# Interface edits in a minibinder against an IS200/IS605 family transposase

The target is an IS200/IS605 family transposase from Euryarchaeota.

Target sequence: MGEKRSNHAVYNANYHFVWCPKYRHAILEPIEGSLEVSFRGVCDEYDYEILSLHISPDHIHLFLSAHPKHSPSEIARAVKSITVREMWEQHESFLEEYLWGGGFWERSYYIGTAGTVSTETIERYIERTGHV

Starting binder sequence: MKSKDEEENEIYQEINKSIKKSKPPFSSEESILKALKIFSEVIGIPPEKIEEKEKPDGREYSIPKGDISWILIIDPDGNAVLGIREN

Here is the predicted structure of the unmutated complex.
């Protein structure tokens, strides 16, 4: 084994992403199966390892592992853009009822936490209090 | 020379490491100011550029840098959450 080489092949970076649909519409349940296939497909293509994926009606949690050369914003751009395209291709009529301006995901997302913040704390913050 | 993506990942990792090392909760004004100093120093933007917005469940601090804005949320219990907004 190349002990004198850097050990970058030993570690990937872990990310915890939280996203929600634009306007935090509760639209994900009817398309959950298609959405999960889309997430798994793009992550497989880009060699991002899904550690877990949780799809709730109005947000998702994505835990993934990727080579540390990739940035959080690079990963988010790739995953969000492909999943958006595929959801519109498969569910256009359904999505038009909620998203007549186009698009799909909200621009803001949360990545990683410091300390002991729970997923419930992140969910409580990310637009529930700012809807009004 | 590091790519923009490698630099961003280093910022992400260093913020999380430095915030954790400072031992939340950030419940006092002094501890909050310490967290904000870490936030601005790691990103390389003067602390005067931090935008603050009060939310019902905490305070949001943001620093624009290029194509994204870095977001640090400190909730009323002093927990810190790191976020990104695409500009």
């Amino acid at each position: 084994m190349g002990e004198k080489r850097s050990n970058h092949a030993v570690y990937n970076a872990n990310y915890h992403f939280v996203w929600c649909p634009k306007y935090r519409h509760a639209i994900l349940e009817p398309i959950e199966g298609s959405l999960e296939v889309s997430f798994r497909g793009v992550c497989d293509e880009y060699d991002y390892e899904i550690l877990s994926l949780h799809i709730s009606p109005d947000h998702i949690h994505l835990f993934l592992s990727a080579h540390p050369k990739h940035s959080p914003s690079e990963i988010a751009r790739a995953v969000k853009s492909i999943t958006v395209r595929e959801m519109w291709e498969q569910h256009e009529s359904f999505l038009e009822e909620y998203l007549w301006g186009g698009g799909f995901w909200e621009r803001s997302y949360y990545i990683g936490t410091a300390g002991t913040v729970s997923t419930e704390t992140i969910e409580r913050y990310i637009e529930r209090t700012g809807h009004v | 020379m590091k790519s923009k993506d490698e630099e961003e990942n280093e910022i992400y990792q260093e913020i999380n490491k430095s915030i954790k090392k400072s031992k939340p909760p950030f419940s006092s004004e002094e501890s909050i100011l310490k967290a904000l100093k870490i936030f601005s120093e790691v990103i390389g933007i003067p602390p005067e550029k931090i935008e603050e917005k009060e939310k019902p469940d905490g305070r949001e601090y943001s620093i624009p840098k290029g194509d994204i804005s870095w977001i640090l949320i400190i909730d009323p219990d002093g927990n810190a959450v790191l976020g990104i907004r695409e500009n």

All structures and outcomes described here are computed predictions, not measurements.

## Strand 4 and helix 1

The first candidate carries A80P in binder strand 4, and predicted binding is unchanged. Alanine and proline both only graze target V117, so little appears to be gained or lost. The starting sequence remains the working design, against which candidates are compared.

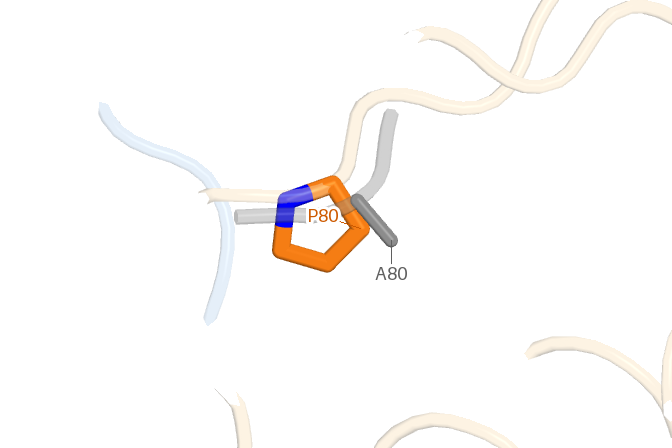
The A80P edit, with the old side chain in gray and the new one in orange; target residues, blue in other close-ups, are too distant to appear. Throughout, dashed lines are the polar contacts of just the one model drawn; the text follows the consensus of the predictions, so the two can differ.

E6Q, in helix 1, leaves predicted binding about the same and is not kept. Glutamate rests against target K69, whereas glutamine hardly reaches it, and binder E86 loses a backbone hydrogen bond to target R107. A negative charge at position 6 seems dispensable.

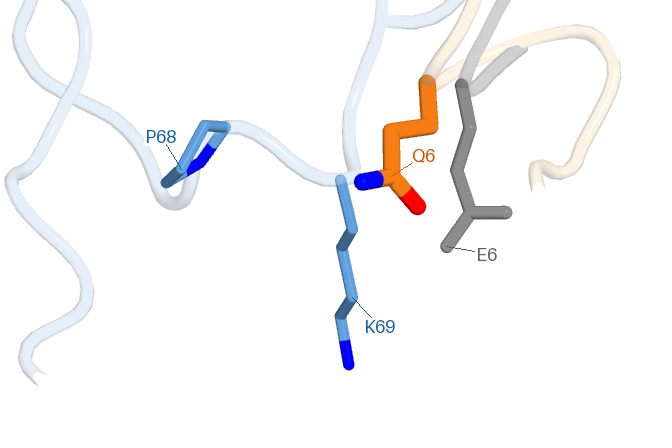
E6Q beside target P68 and K69.

Combining E8N with L82F gives a far poorer predicted binder, which cannot be placed reliably on the target. In the working design, E8 lies against target S71, P72 and S73 and hydrogen bonds to S73, while L82 pairs its backbone with target I111. The shorter asparagine may fail to reach its partners, but neither edit is tested alone.

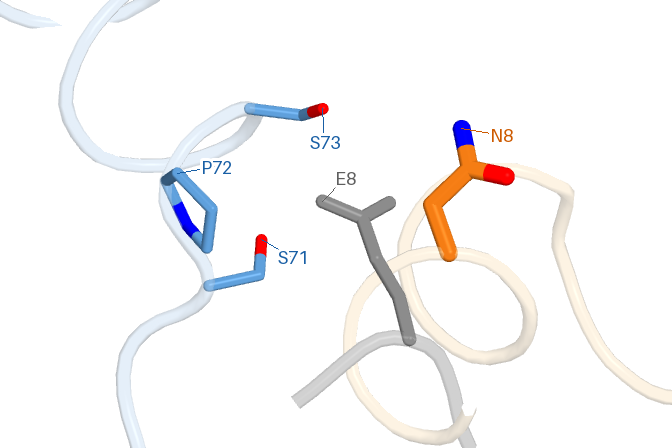
E8N with target S71, P72 and S73.

## The loop at positions 56 and 57, and helix 1

With D57G, predicted binding is improved, and this candidate becomes the working design. The loop aspartate makes only glancing contact with target R124 and T129, as glycine does with target Y125, R128 and T129. Binder E8 also stops packing against target S73. These contacts do not explain the gain, although glycine's flexibility may help the loop settle beside the target helix.

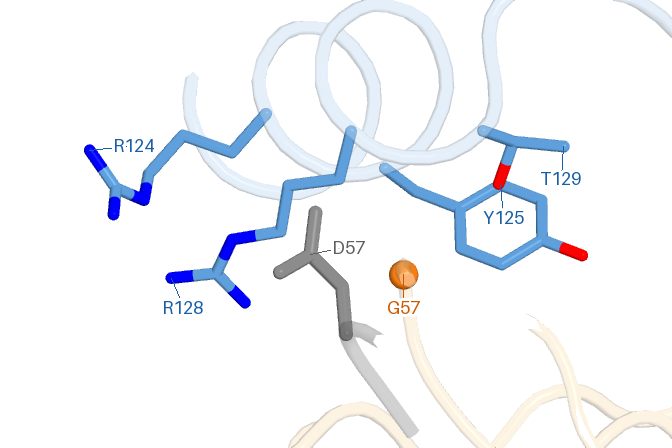
D57G near target R124, Y125, R128 and T129.

D5H and L72F together have no appreciable effect on predicted binding and are not retained. Histidine preserves the aspartate's hydrogen bond to target S71 and its packing against S71 and E74, while binder position 72 has no lasting target contact in either form. Removing the negative charge beside target E74 brings no net benefit here, even with a new salt bridge from binder D67 to target R77.

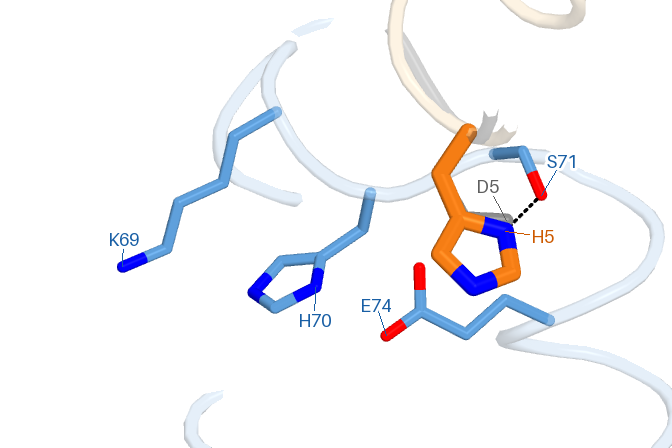
D5H with target K69, H70, S71 and E74.

The candidate bearing D5F, K20F and E86T is predicted to bind much more weakly. Binder F5 still touches target E74 but cannot hydrogen bond to S71, and F20 gives up the lysine's contact with target G115. Binder T86 retains a hydrogen bond to target R107 but loses the backbone pairing with it and the packing against Y109. Any of these losses could contribute.

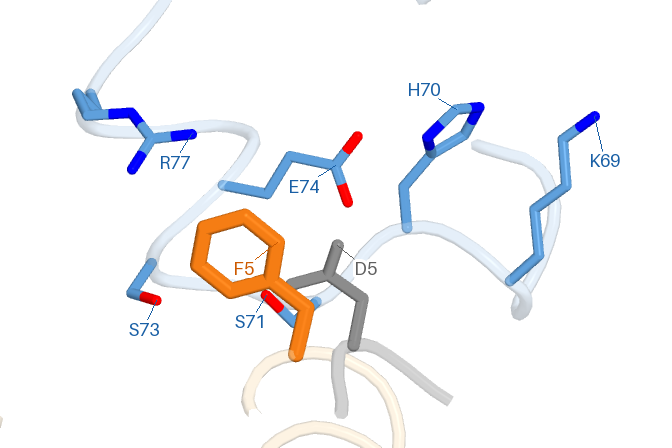
D5F among target K69, H70, S71, S73, E74 and R77.

Back in the loop, P56E is expected to reduce affinity. Both residues merely brush target R128, and glutamate forms no salt bridge there despite its complementary charge. The contacts offer no clear cause; proline may help hold the loop's shape.

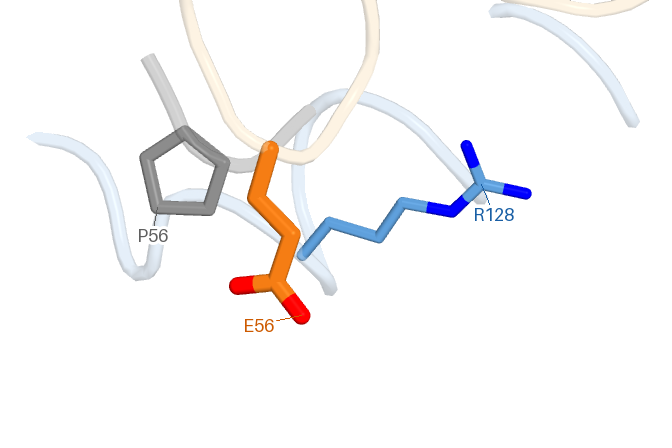
P56E beside target R128.

## The paired strands and the neighboring helix

I84V, in strand 4, weakens predicted binding. Isoleucine packs against target P72, Y109 and I111. Valine keeps the packing and backbone hydrogen bond with Y109 but loses the other two partners, suggesting that isoleucine's extra carbon is needed to fill this hydrophobic patch.

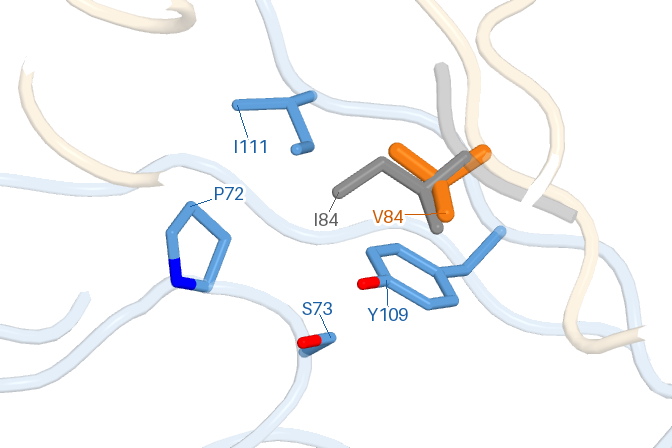
I84V with target P72, S73, Y109 and I111.

When E8M, G57S and E86M are combined, predicted binding is sharply reduced, and the modelled complex is unreliable. Methionine cannot reproduce the side-chain hydrogen bonds from binder E8 to target S71 and S73. The candidate also removes the charge at position 86, beside target R107, and the loop glycine adopted earlier, so the cause cannot be assigned to one edit.

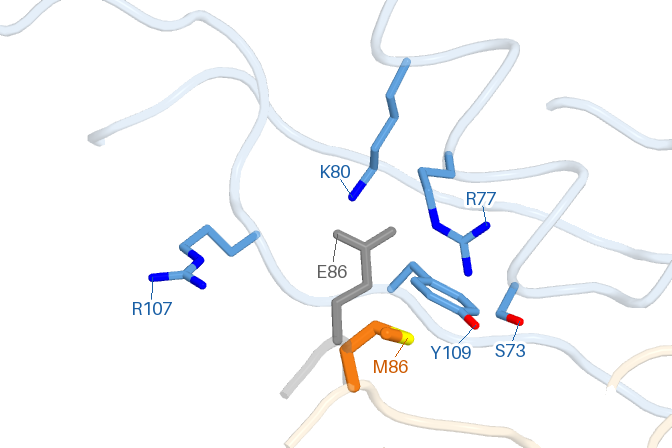
E86M with target S73, R77, K80, R107 and Y109.

N16F, P76D and L82R yield a much poorer predicted binder with no well-defined position on the target. Binder N16 and P76 have only marginal contacts beforehand, whereas L82 packs against target I111 and pairs with the backbone of I111 and G112. Placing a charge at this hydrophobic contact is a plausible cause, though it is not isolated.

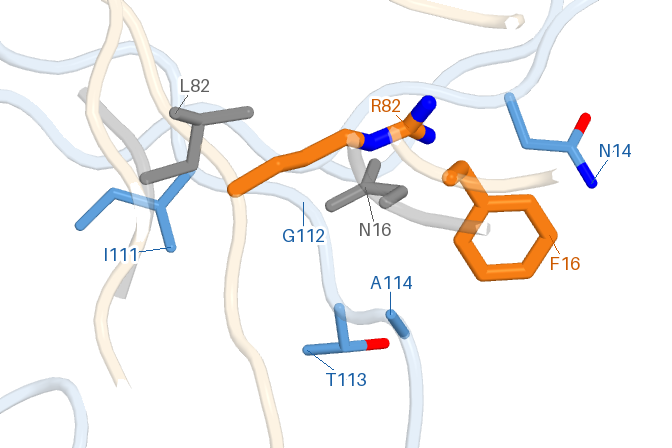
L82R and N16F with target N14, I111, G112, T113 and A114.

With E86S alone, predicted binding is far weaker. Glutamate hydrogen bonds through its backbone to target R107 and lies against Y109, while serine only skims target R107 and S108. Binder V81 and R85 also lose their packing against target Y110 and S108, respectively, which suggests that E86 helps seat the whole strand.

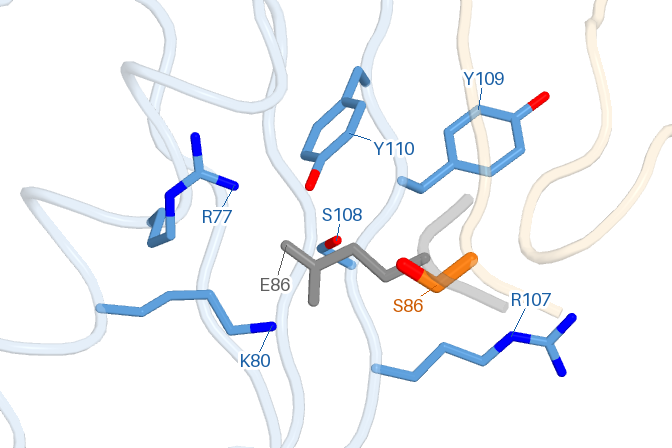
E86S with target R77, K80, R107, S108, Y109 and Y110.

The combination of Q13I, A80F and R85T leaves predicted binding essentially unchanged and is not adopted. Binder I13 has no persistent contact, and F80 grazes target T121 while losing the alanine's backbone hydrogen bond to target A114. Binder T85 adds a hydrogen bond to target S108 and removes a positive charge near R107. Gains and losses may cancel.

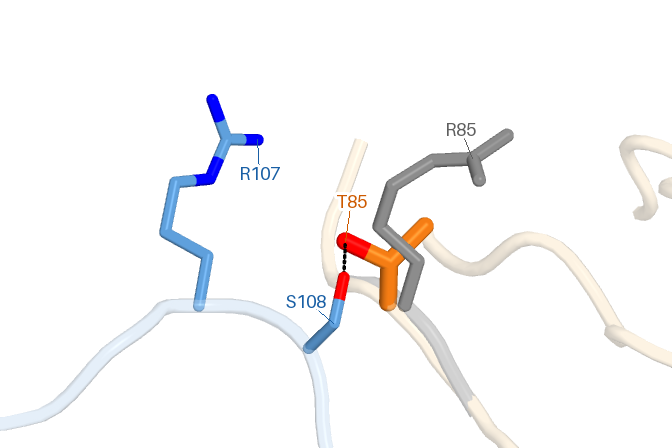
R85T beside target R107 and S108.

Pairing D5E with E86V is expected to reduce affinity greatly, and no dependable binding geometry emerges. Binder D5 and E86 previously hydrogen bond to target S71 and R107, respectively. Because D5E conserves charge and E86S is damaging alone, the valine is the likelier cause, though this remains an inference.

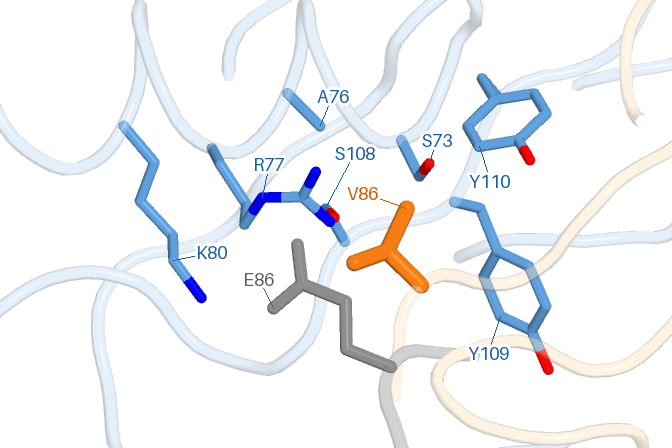
E86V with nearby target residues, including R77, K80, S108 and Y109.

E6K makes the design a poorer predicted binder. Lysine loses the glutamate's contact with target K69, and neighboring binder D5 disengages from target S71 and E74. Since neutral glutamine was tolerated here, repulsion from K69 is a better explanation than the missing negative charge.

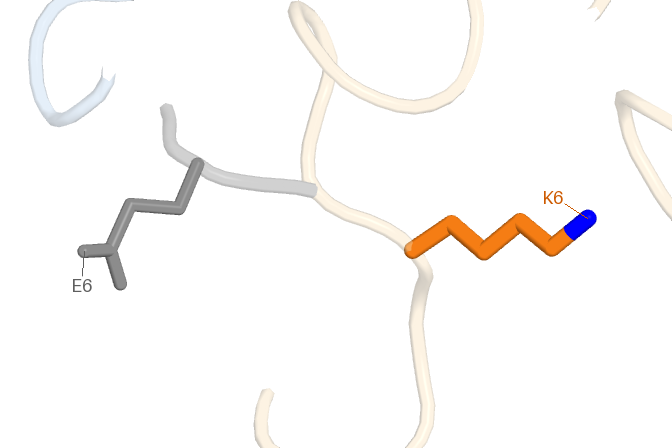
E6K, with the old binder superimposed on the new pose and no target residue near enough to draw.

Introduced by itself, A80F markedly reduces predicted binding. The backbone hydrogen bond to target A114 disappears, phenylalanine scarcely touches target V117, and the binder shifts, with D5 leaving target S71 and forming a salt bridge to R77. The ring may be hard to accommodate, but this depends on context, since it was tolerated alongside Q13I and R85T. The working design still carries only D57G.

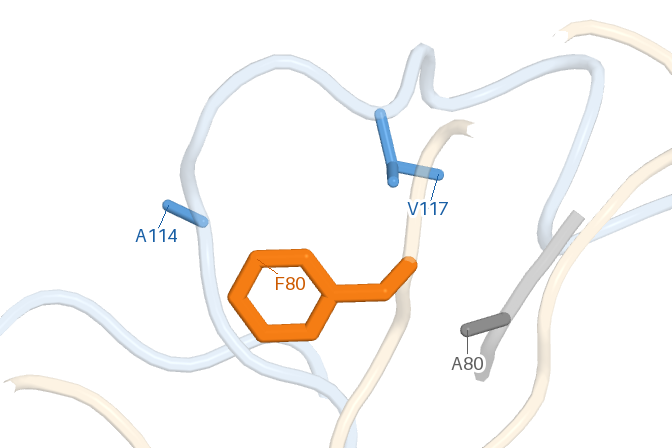
A80F near target A114 and V117.

## The surfaces around target Y15 and Y110

A candidate with N9Q and V81I is predicted to bind more tightly, and both edits are carried forward. Binder Q9 keeps the hydrogen bond to target Y15 and the packing against P68, but bonds to the backbone of target H70 in place of P68. Binder I81 retains the valine's contacts with target Y110 and I122 and extends to T121 and Y125. Fuller hydrophobic packing may explain the gain, although either edit could contribute.

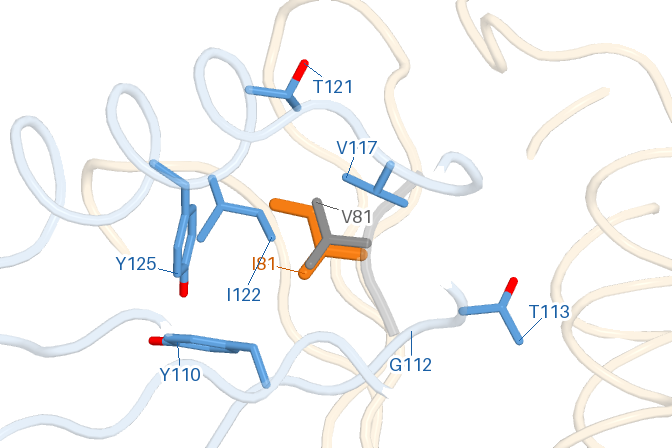
V81I with surrounding target residues, including Y110, T121, I122 and Y125.

With Y12F, I71L and I73V, predicted binding is stronger, and all three enter the working design. Binder F12 loses the tyrosine's hydrogen bond to the backbone of target N14, but stays against target Y15, P72 and I111 and adds T113, suggesting that the ring matters more than the hydroxyl. Position 71 remains in slight contact with target S108, and binder V73 keeps target Y125 while losing Y110. Elsewhere, binder K55 gains contact with target T129, and E86 loses a salt bridge to target K80. No single edit can be credited.

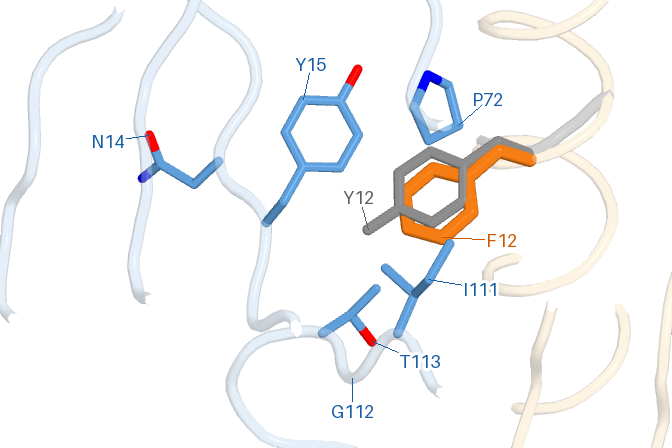
Y12F with target N14, Y15, P72, I111, G112 and T113.

E8K, Q9A and E60Q together produce a far poorer predicted binder and are discarded. Binder K8 touches only target S71, losing the glutamate's hydrogen bonds to S71 and S73. Alanine at position 9 gives up close packing against target P68 and S71, while position 60 stays at the fringe of target Y110 and Y125. The helix 1 edits therefore seem the more likely source of the loss.

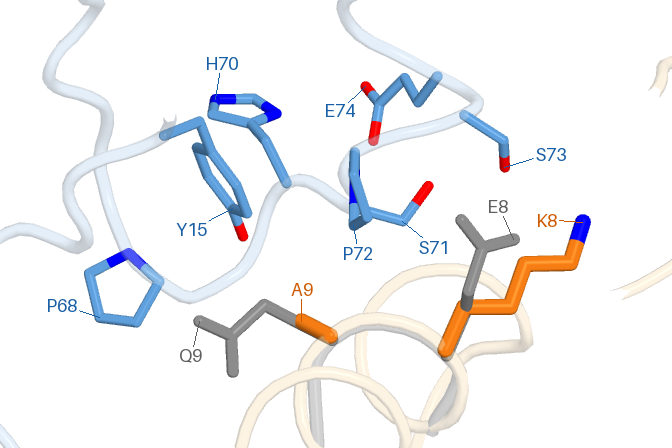
E8K and Q9A with target Y15, P68, H70, S71, P72, S73 and E74.

## The whole interface

The best design carries N9Q, Y12F, D57G, I71L, I73V and V81I. It is a far better predicted binder than the starting sequence, and its interface is modelled with confidence.

Final binder sequence: MKSKDEEEQEIFQEINKSIKKSKPPFSSEESILKALKIFSEVIGIPPEKIEEKEKPGGREYSIPKGDISWLLVIDPDGNAILGIREN

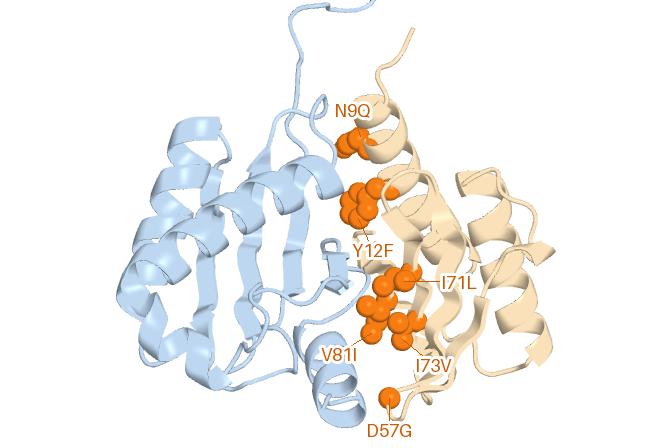
The final complex, with the target in pale blue, the binder in pale orange and side chains that differ from the start as orange spheres.

The predictions favor a binder strand that pairs through positions 82, 84 and 86 with the backbone of target I111, Y109 and R107, supported by hydrophobic side chains. Isoleucine at 84 reaches target P72, Y109 and I111, and isoleucine at 81 spans target Y110 and the helix bearing I122 and Y125. Glutamate is preferred at 86, where it forms a salt bridge with target R77 in the final model.

On helix 1, the favored arrangement has an aromatic ring at 12 against target Y15, P72 and I111, glutamine at 9 against target P68 and S71, and glutamate at 8 hydrogen bonding to target S71 and S73, although these positions were edited only in combinations. In the loop beside target T129, proline at 56 and glycine at 57 are preferred.

The predictions argue against replacing binder E8 or E86, shortening I84, or placing lysine at 6 near target K69. Phenylalanine at 80 is risky without accompanying edits, and replacing L82 is suspect, though the evidence there comes only from combined edits.